# A helical minibinder against CutA

The target is the divalent cation tolerance protein CutA, from a bacterium of the Terrabacteria group.

Target sequence: MEERDCLVALVTTPGADAESMAERIVESGLAACANIIPGVQSIYRWQGTVERAKEAMLILKTVGSALEPLNDLLREIHPYEVFELVALPISGGNPAYLNWIASSVSAGRQPD

Starting binder sequence: SSEEELLRAIRRYAEEMQRNDPRLTERGRAFYAIILEAIDNGETVDEIAARIANANFRGMTAEEILRMLYRMAEEAQ

The two are predicted to dock like this:
Amino acid sequence: MEERDCLVALVTTPGADAESMAERIVESGLAACANIIPGVQSIYRWQGTVERAKEAMLILKTVGSALEPLNDLLREIHPYEVFELVALPISGGNPAYLNWIASSVSAGRQPD
Amino acid sequence: SSEEELLRAIRRYAEEMQRNDPRLTERGRAFYAIILEAIDNGETVDEIAARIANANFRGMTAEEILRMLYRMAEEAQ
């Protein structure tokens, strides 16, 4: 059941920030993997106005216990006050891959 | 020169972010403002990266900031 705590976490960021942010997240042990999808067009409402931005999407493979430390790291390095960090449960998959996620995330295994 | 072209692209990116992205925190805006000020002062890309790293802004190393500056230039195309 511990493998069932695996999550996909989605983070959007300005494109120039994506690589350094992904590296910091993985180096910190807060995700096993970060995929970077460039060229994301975002359309969103902000304070009553519909806005547009070009961004990149980070797709993170991690675990539930890493979400709070990940949010803390992003609060430190993300350029946005209200940044996108949302998590989706992984309902199933290749067991070897899911085990690899769980074994690779250090912050989720030993909370300090 | 290629340095001047790089800095012009970096400037375009930073100006666009400050002008058109309403989500930036004061810290986020300050980051781009420092870059713009350094360019106005005649600093090179390496000097800008070192200055931001020495200020411990975002907890980034000079190498991380330098890579980000090059990505800013690419995004400004």

The starting design is a helical minibinder of 77 residues. Modelling finds no reliable way to seat it on the target, so its contacts are undefined. All structures here are computed, as is every judgment that a change strengthens, weakens or preserves binding; nothing is measured. Each mutant is made from and compared with the best design so far, called the parent.

## 1. Y13I

Y13I replaces an aromatic residue in the binder's first helix with a smaller, β-branched one. Tyr13 has no known partner on the target. Swap in isoleucine and the design ends up a weaker binder in the prediction. The mutant also lacks a reliable pose, so contacts cannot explain the loss. Tyr13 stays.

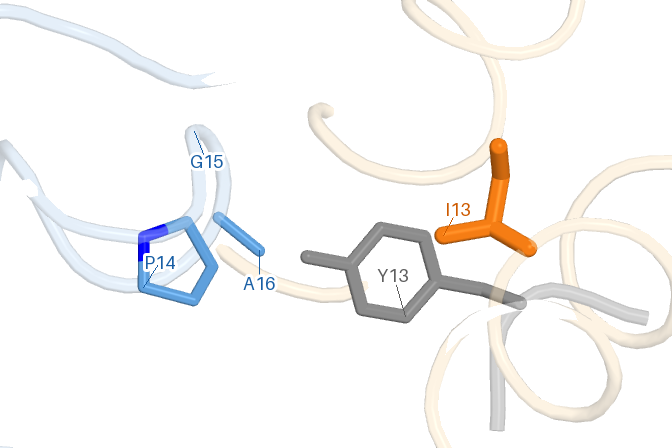
Y13I near target Pro14, Gly15 and Ala16, with the old side chain gray, the new one orange and target residues blue. Each close-up shows one of several predicted models, with close polar atoms joined by dashes; the discussion ignores those that don't recur across predictions.

## 2. R67K

In the binder's fourth helix, R67K keeps the positive charge but trades a guanidinium group for an amine. The contacts of Arg67 are undefined. With this change, predicted binding holds steady. The placement remains uncertain, leaving little to say about either side chain, and the parent is kept.

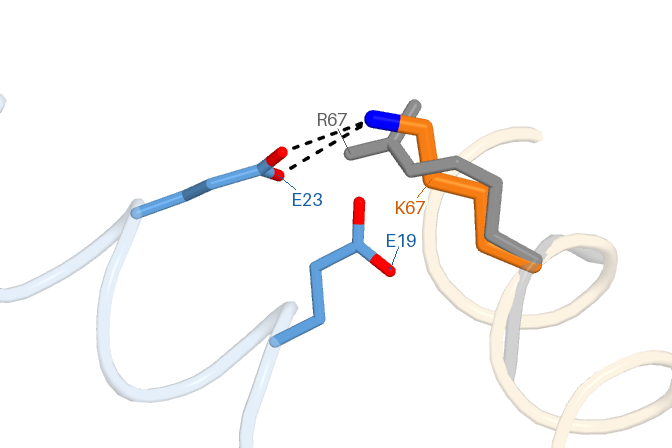
R67K near target Glu19 and Glu23.

## 3. Y13M

Y13M returns to binder Tyr13, still without an assigned partner, and substitutes a flexible, unbranched chain. Following this change, the target is expected to be bound worse than by the parent. No dependable pose emerges. Since two differently shaped nonaromatic residues both fall short, the ring or its hydroxyl may matter, and tyrosine is retained.

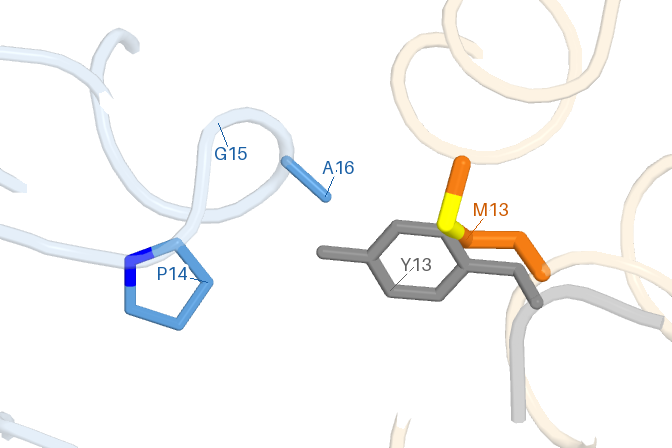
Y13M near target Pro14, Gly15 and Ala16.

## 4. M68V

M68V shortens a hydrophobic side chain in the binder's fourth helix. What Met68 touches cannot be said in this parent. The computed verdict is essentially unchanged binding. Valine does not settle the binder onto the target and is not adopted.

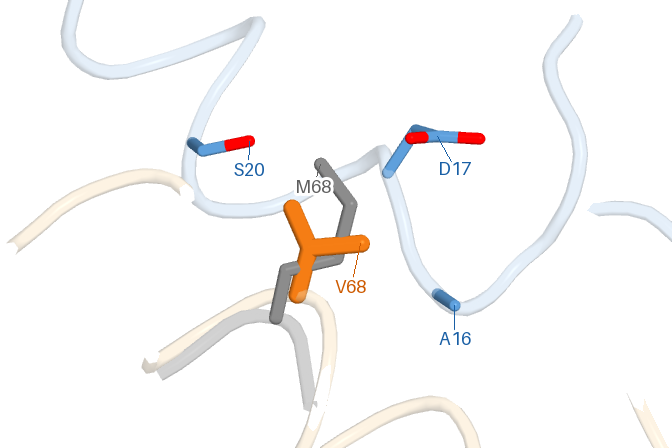
M68V near target Ala16, Asp17 and Ser20.

## 5. R23K

Binder Arg23 lies in the loop after the first helix, with no established contacts. With R23K, the binder is predicted to hold the target about as firmly as before. The complex is still too uncertain to show whether lysine can do the work of arginine, and Arg23 remains.

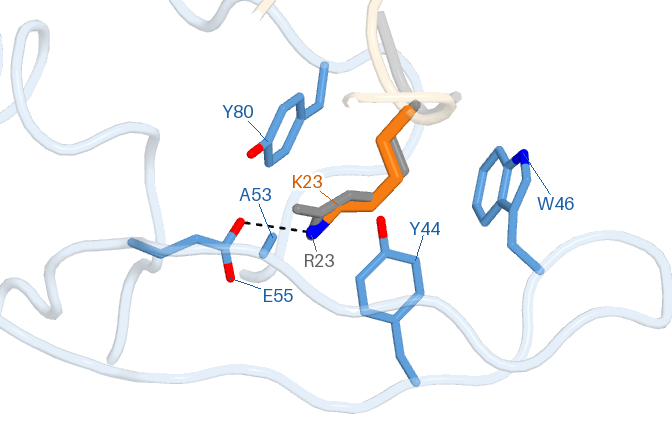
R23K near target Tyr44, Trp46, Ala53, Glu55 and Tyr80.

## 6. G59Y

G59Y puts a large aromatic group in the loop before the binder's fourth helix, where Gly59 has no defined contact. Swap in tyrosine and the modelled design binds much like the parent. The added surface yields no convincing pose, and the glycine is kept.

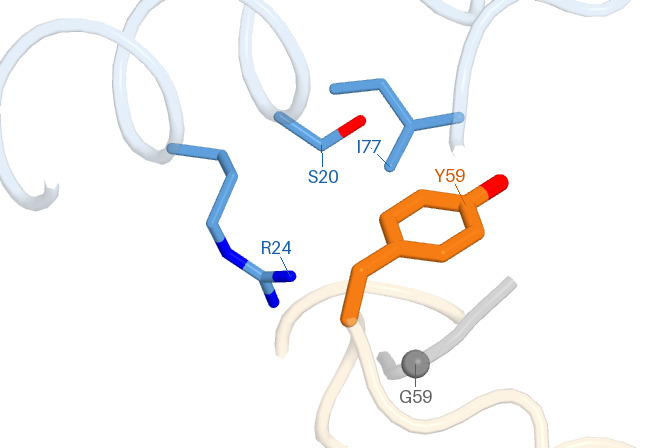
G59Y near target Ser20, Arg24 and Ile77.

## 7. I34A

I34A trims a side chain in the binder's second helix to a methyl group. Ile34 has no identified partner on the target. With this change, predicted binding improves, and the binder takes up a definable position.

Ala34 itself makes no consistent contact with the target, so the benefit is presumably indirect. Alanine favors helices, and its small size may let the binder's helices settle into a more suitable arrangement. This mutant becomes the parent.

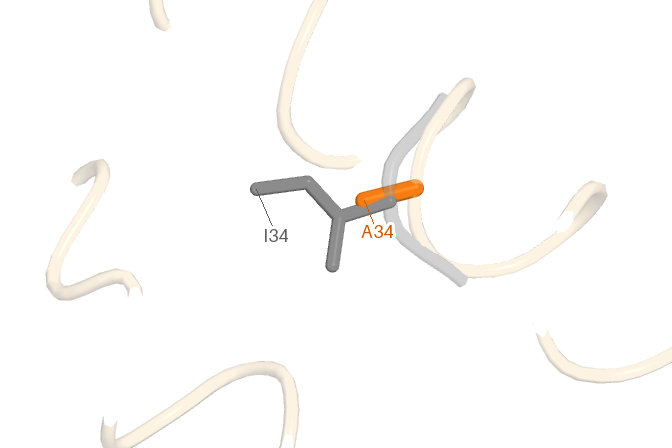
I34A, with no target residue near enough to be shown.

## 8. L24E

Binder Leu24, in the loop after the first helix, rests against target Pro79 and Tyr80. L24E gives it a negative charge. Following this change, the target is predicted to be bound worse than by the parent, and the pose becomes unreliable again. The proline and tyrosine rings offer a largely nonpolar surface, where a carboxylate would probably shed water without compensation. Leucine stays.

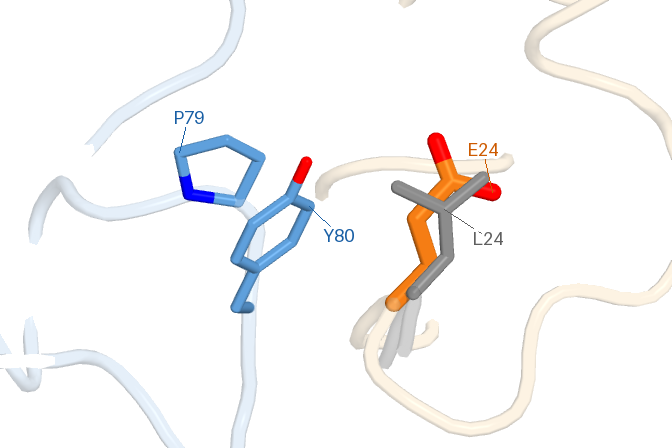
L24E beside target Pro79 and Tyr80.

## 9. M72V

Met72, in the binder's fourth helix, packs against target Ala16. The computed verdict on M72V is reduced binding. The mutant has no trustworthy pose, so the cause is uncertain. Valine may be too short to reach the alanine, and it is also a poorer helix former. Met72 is retained.

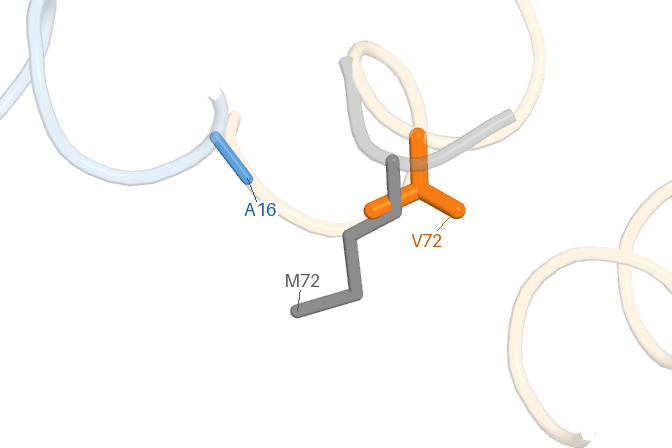
M72V beside target Ala16.

## 10. M68I

In the present parent, binder Met68 lies against Ala16 and Asp17 of a target helix. M68I substitutes a branched side chain of similar volume. With this change, the binder is predicted to hold the target far more firmly.

Ile68 keeps those contacts and also reaches target Ser20. Nearby, binder Arg67 comes to rest on target Glu19, while binder Arg71 loses its salt bridge to that glutamate. The stiffer isoleucine plausibly fits the helix surface more closely. Valine, also branched, brought no gain, but it is smaller and was tested before the binder had a definable pose. M68I is carried forward.

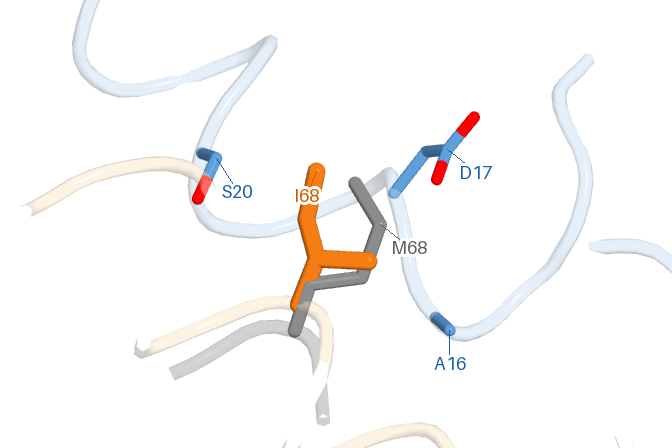
M68I beside target Ala16, Asp17 and Ser20.

## 11. R12E

R12E reverses a charge in the binder's first helix, where Arg12 makes no lasting contact with the target. Swap in glutamate and the design is expected to bind about like the parent. Glu12 likewise stays clear of the target, which probably explains the tolerance. The parent is unchanged.

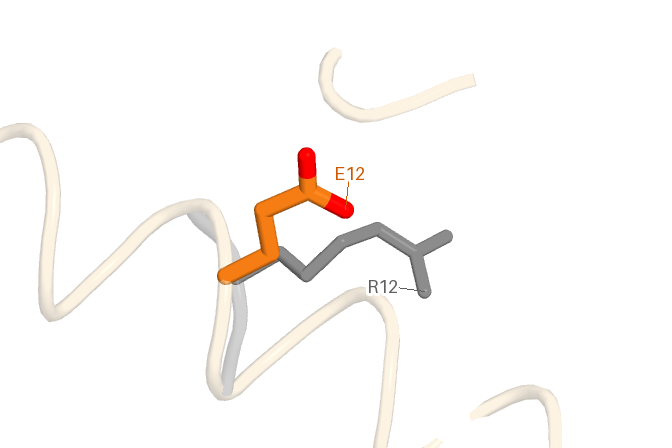
R12E, with no target residue within drawing range.

## 12. E64R

Glu64, in the binder's fourth helix, forms a salt bridge with target Arg24. It also packs against target Ser20 and hydrogen-bonds to it through the backbone. With E64R, predicted binding weakens sharply.

Arg64 still touches Ser20 and finds salt bridges with target Glu23 and Glu27, while binder Arg71 regains target Glu19. However, the hydrogen bond is gone, and the new positive charge lies close to target Arg24. Packing is also lost between binder Met60 and target Ile77, binder Arg67 and target Glu19, and binder Ile68 and target Asp17. Repulsion probably shifts the helix, at a cost the new ion pairs cannot repay. Glu64 stays.

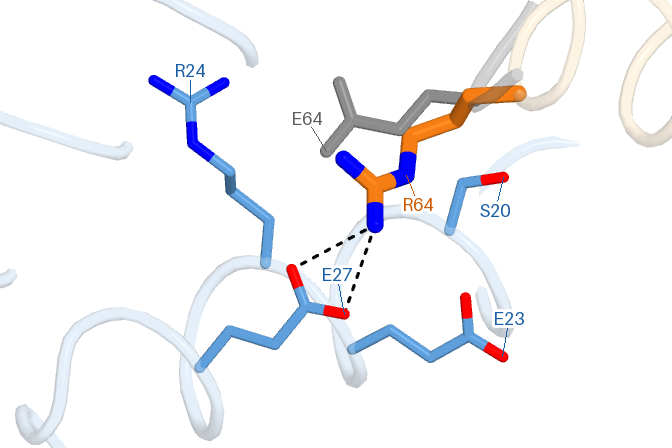
E64R among target Ser20, Glu23, Arg24 and Glu27.

## 13. R71G

Binder Arg71, farther along the fourth helix, leans on target Ala16. R71G removes its side chain. Following this change, the target is expected to be bound about as well as by the parent. Gly71 only grazes Ala16, which suggests that the arginine's packing contributes little. With no gain, the change is not adopted.

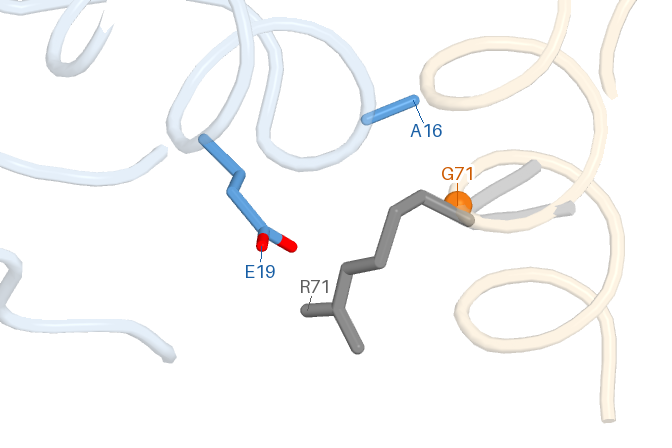
R71G near target Ala16 and Glu19.

## 14. R23S

Binder Arg23 now has well-defined partners. It packs against target Tyr44, Trp46 and Tyr80, hydrogen-bonds to both tyrosines and forms a salt bridge with target Glu55. The computed verdict on R23S is reduced binding.

Ser23 keeps the packing on Tyr80 and makes a main-chain hydrogen bond with target Glu81, and binder Pro22 gains a backbone hydrogen bond to target Trp46. These apparently cannot replace a long cation lying among aromatic rings and reaching a carboxylate. The earlier tolerance of lysine fits this reading, although that comparison lacked a reliable pose. Arg23 is retained.

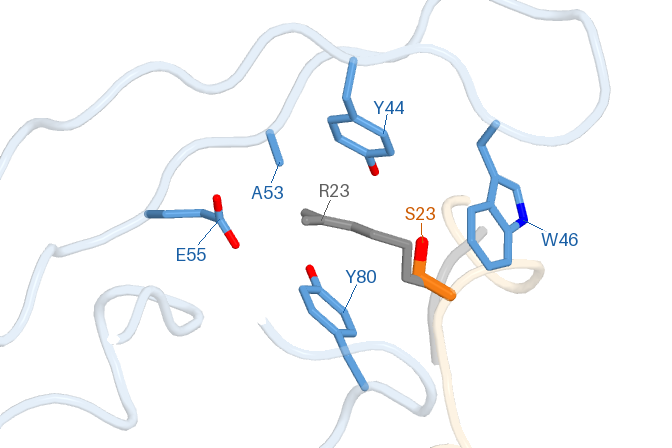
R23S near target Tyr44, Trp46, Ala53, Glu55 and Tyr80.

## 15. T25S

Binder Thr25, in the same loop, packs on target Tyr80 and Glu81. Its main chain and side chain both hydrogen-bond to the backbone of target Pro79. With T25S, which removes a methyl group, the binder is predicted to hold the target more firmly.

Ser25 preserves the hydrogen bonds and the Glu81 contact but no longer touches Tyr80. Elsewhere, binder Arg58 gains packing on target Ile77, and binder Arg71 recovers its salt bridge with target Glu19. Losing the methyl may let the binder seat slightly differently while the hydroxyl still anchors the loop. This mutant becomes the parent.

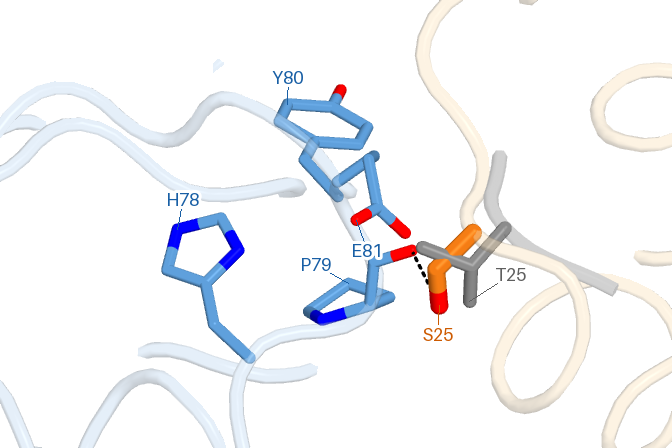
T25S beside target His78, Pro79, Tyr80 and Glu81.

## 16. L24Y

L24Y enlarges binder Leu24, which still lies on target Pro79 and Tyr80. Swap in tyrosine and the design ends up a weaker binder in the model. Tyr24 touches the same residues, but binder Asp21 loses its hydrogen bond and its packing with target Tyr80. The ring probably crowds the loop. Together with the glutamate result, this suggests a site suited to a medium-sized aliphatic group, and leucine is kept.

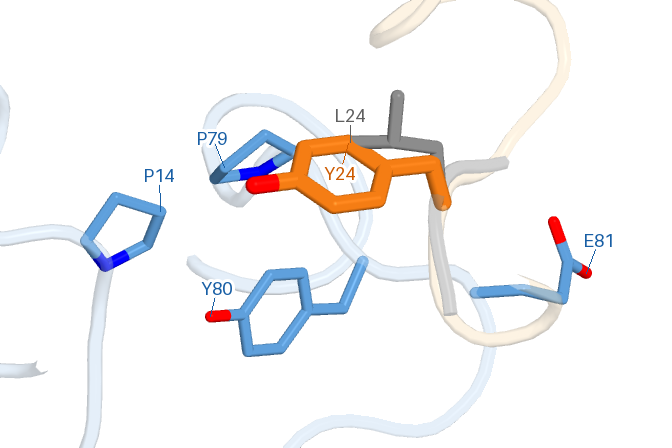
L24Y near target Pro14, Pro79, Tyr80 and Glu81.

## 17. R58T

Arg58, in the loop before the binder's fourth helix, forms a salt bridge with target Asp17. It also hydrogen-bonds to the backbone of target Ile77 and packs on Ile77 and Pro79. With R58T, predicted binding weakens greatly.

Thr58 loses all of these contacts and merely brushes target Glu76. Arginine appears to tie separate stretches of the target together, a task for which threonine lacks both the reach and the charge. Arg58 stays.

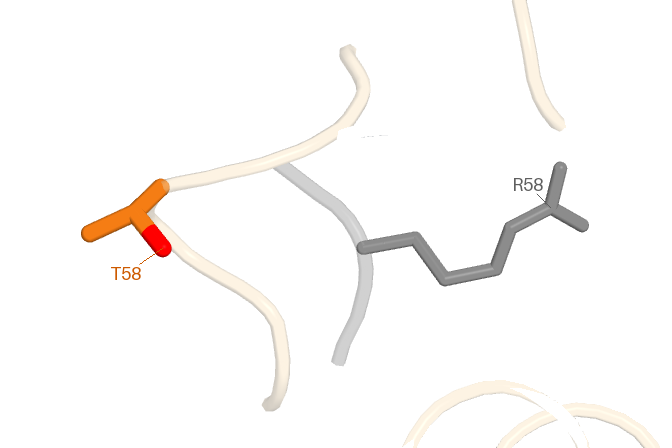
R58T, with the old binder superimposed on the new pose and no target residue close enough to be drawn.

## The resulting design

The best design is mutant 15, which carries I34A, M68I and T25S. Its predicted binding is far better than that of the start, and its interface is modelled with confidence.

Final binder sequence: SSEEELLRAIRRYAEEMQRNDPRLSERGRAFYAAILEAIDNGETVDEIAARIANANFRGMTAEEILRILYRMAEEAQ

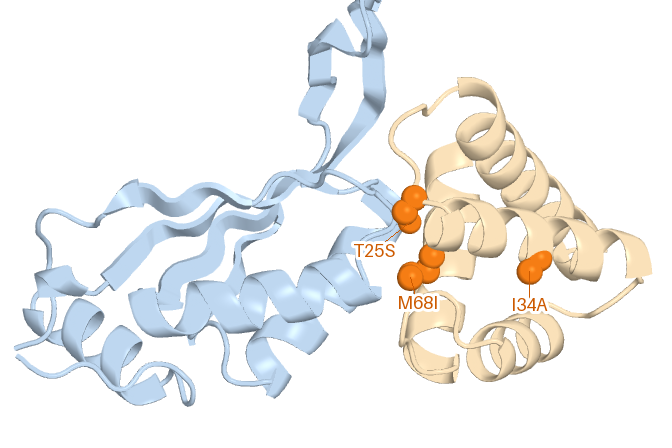
The whole final complex, with the target pale blue, the binder pale orange and the side chains that differ from the start as orange spheres.

## What this target wants from a binder

The predictions favor a binder that covers two neighboring surfaces. One comprises the target's Pro79–Glu81 loop and the strand residues Tyr44, Trp46 and Glu55. Here the binder does best with a long cation at position 23, leucine at 24 and a small hydroxyl-bearing residue at 25, with Asp21 hydrogen-bonding to target Tyr80.

The other is the target helix from Gly15 to Arg24. It favors isoleucine at binder position 68, methionine over valine at 72, and an acid at 64 to meet target Arg24. Binder Tyr13, which touches target Ala16 in the final model, is preferred to isoleucine or methionine. Binder Arg58 links the two surfaces through target Asp17, Ile77 and Pro79. Away from the interface, alanine at 34 helps, probably through the binder's own structure.

The changes to avoid, by these predictions, are a positive charge at binder position 64, a carboxylate or bulky ring at 24, and short replacements for Arg23 or Arg58. Positions 12 and 71 tolerate the changes tried, and new salt bridges are no assurance of better computed binding when the surrounding packing is lost.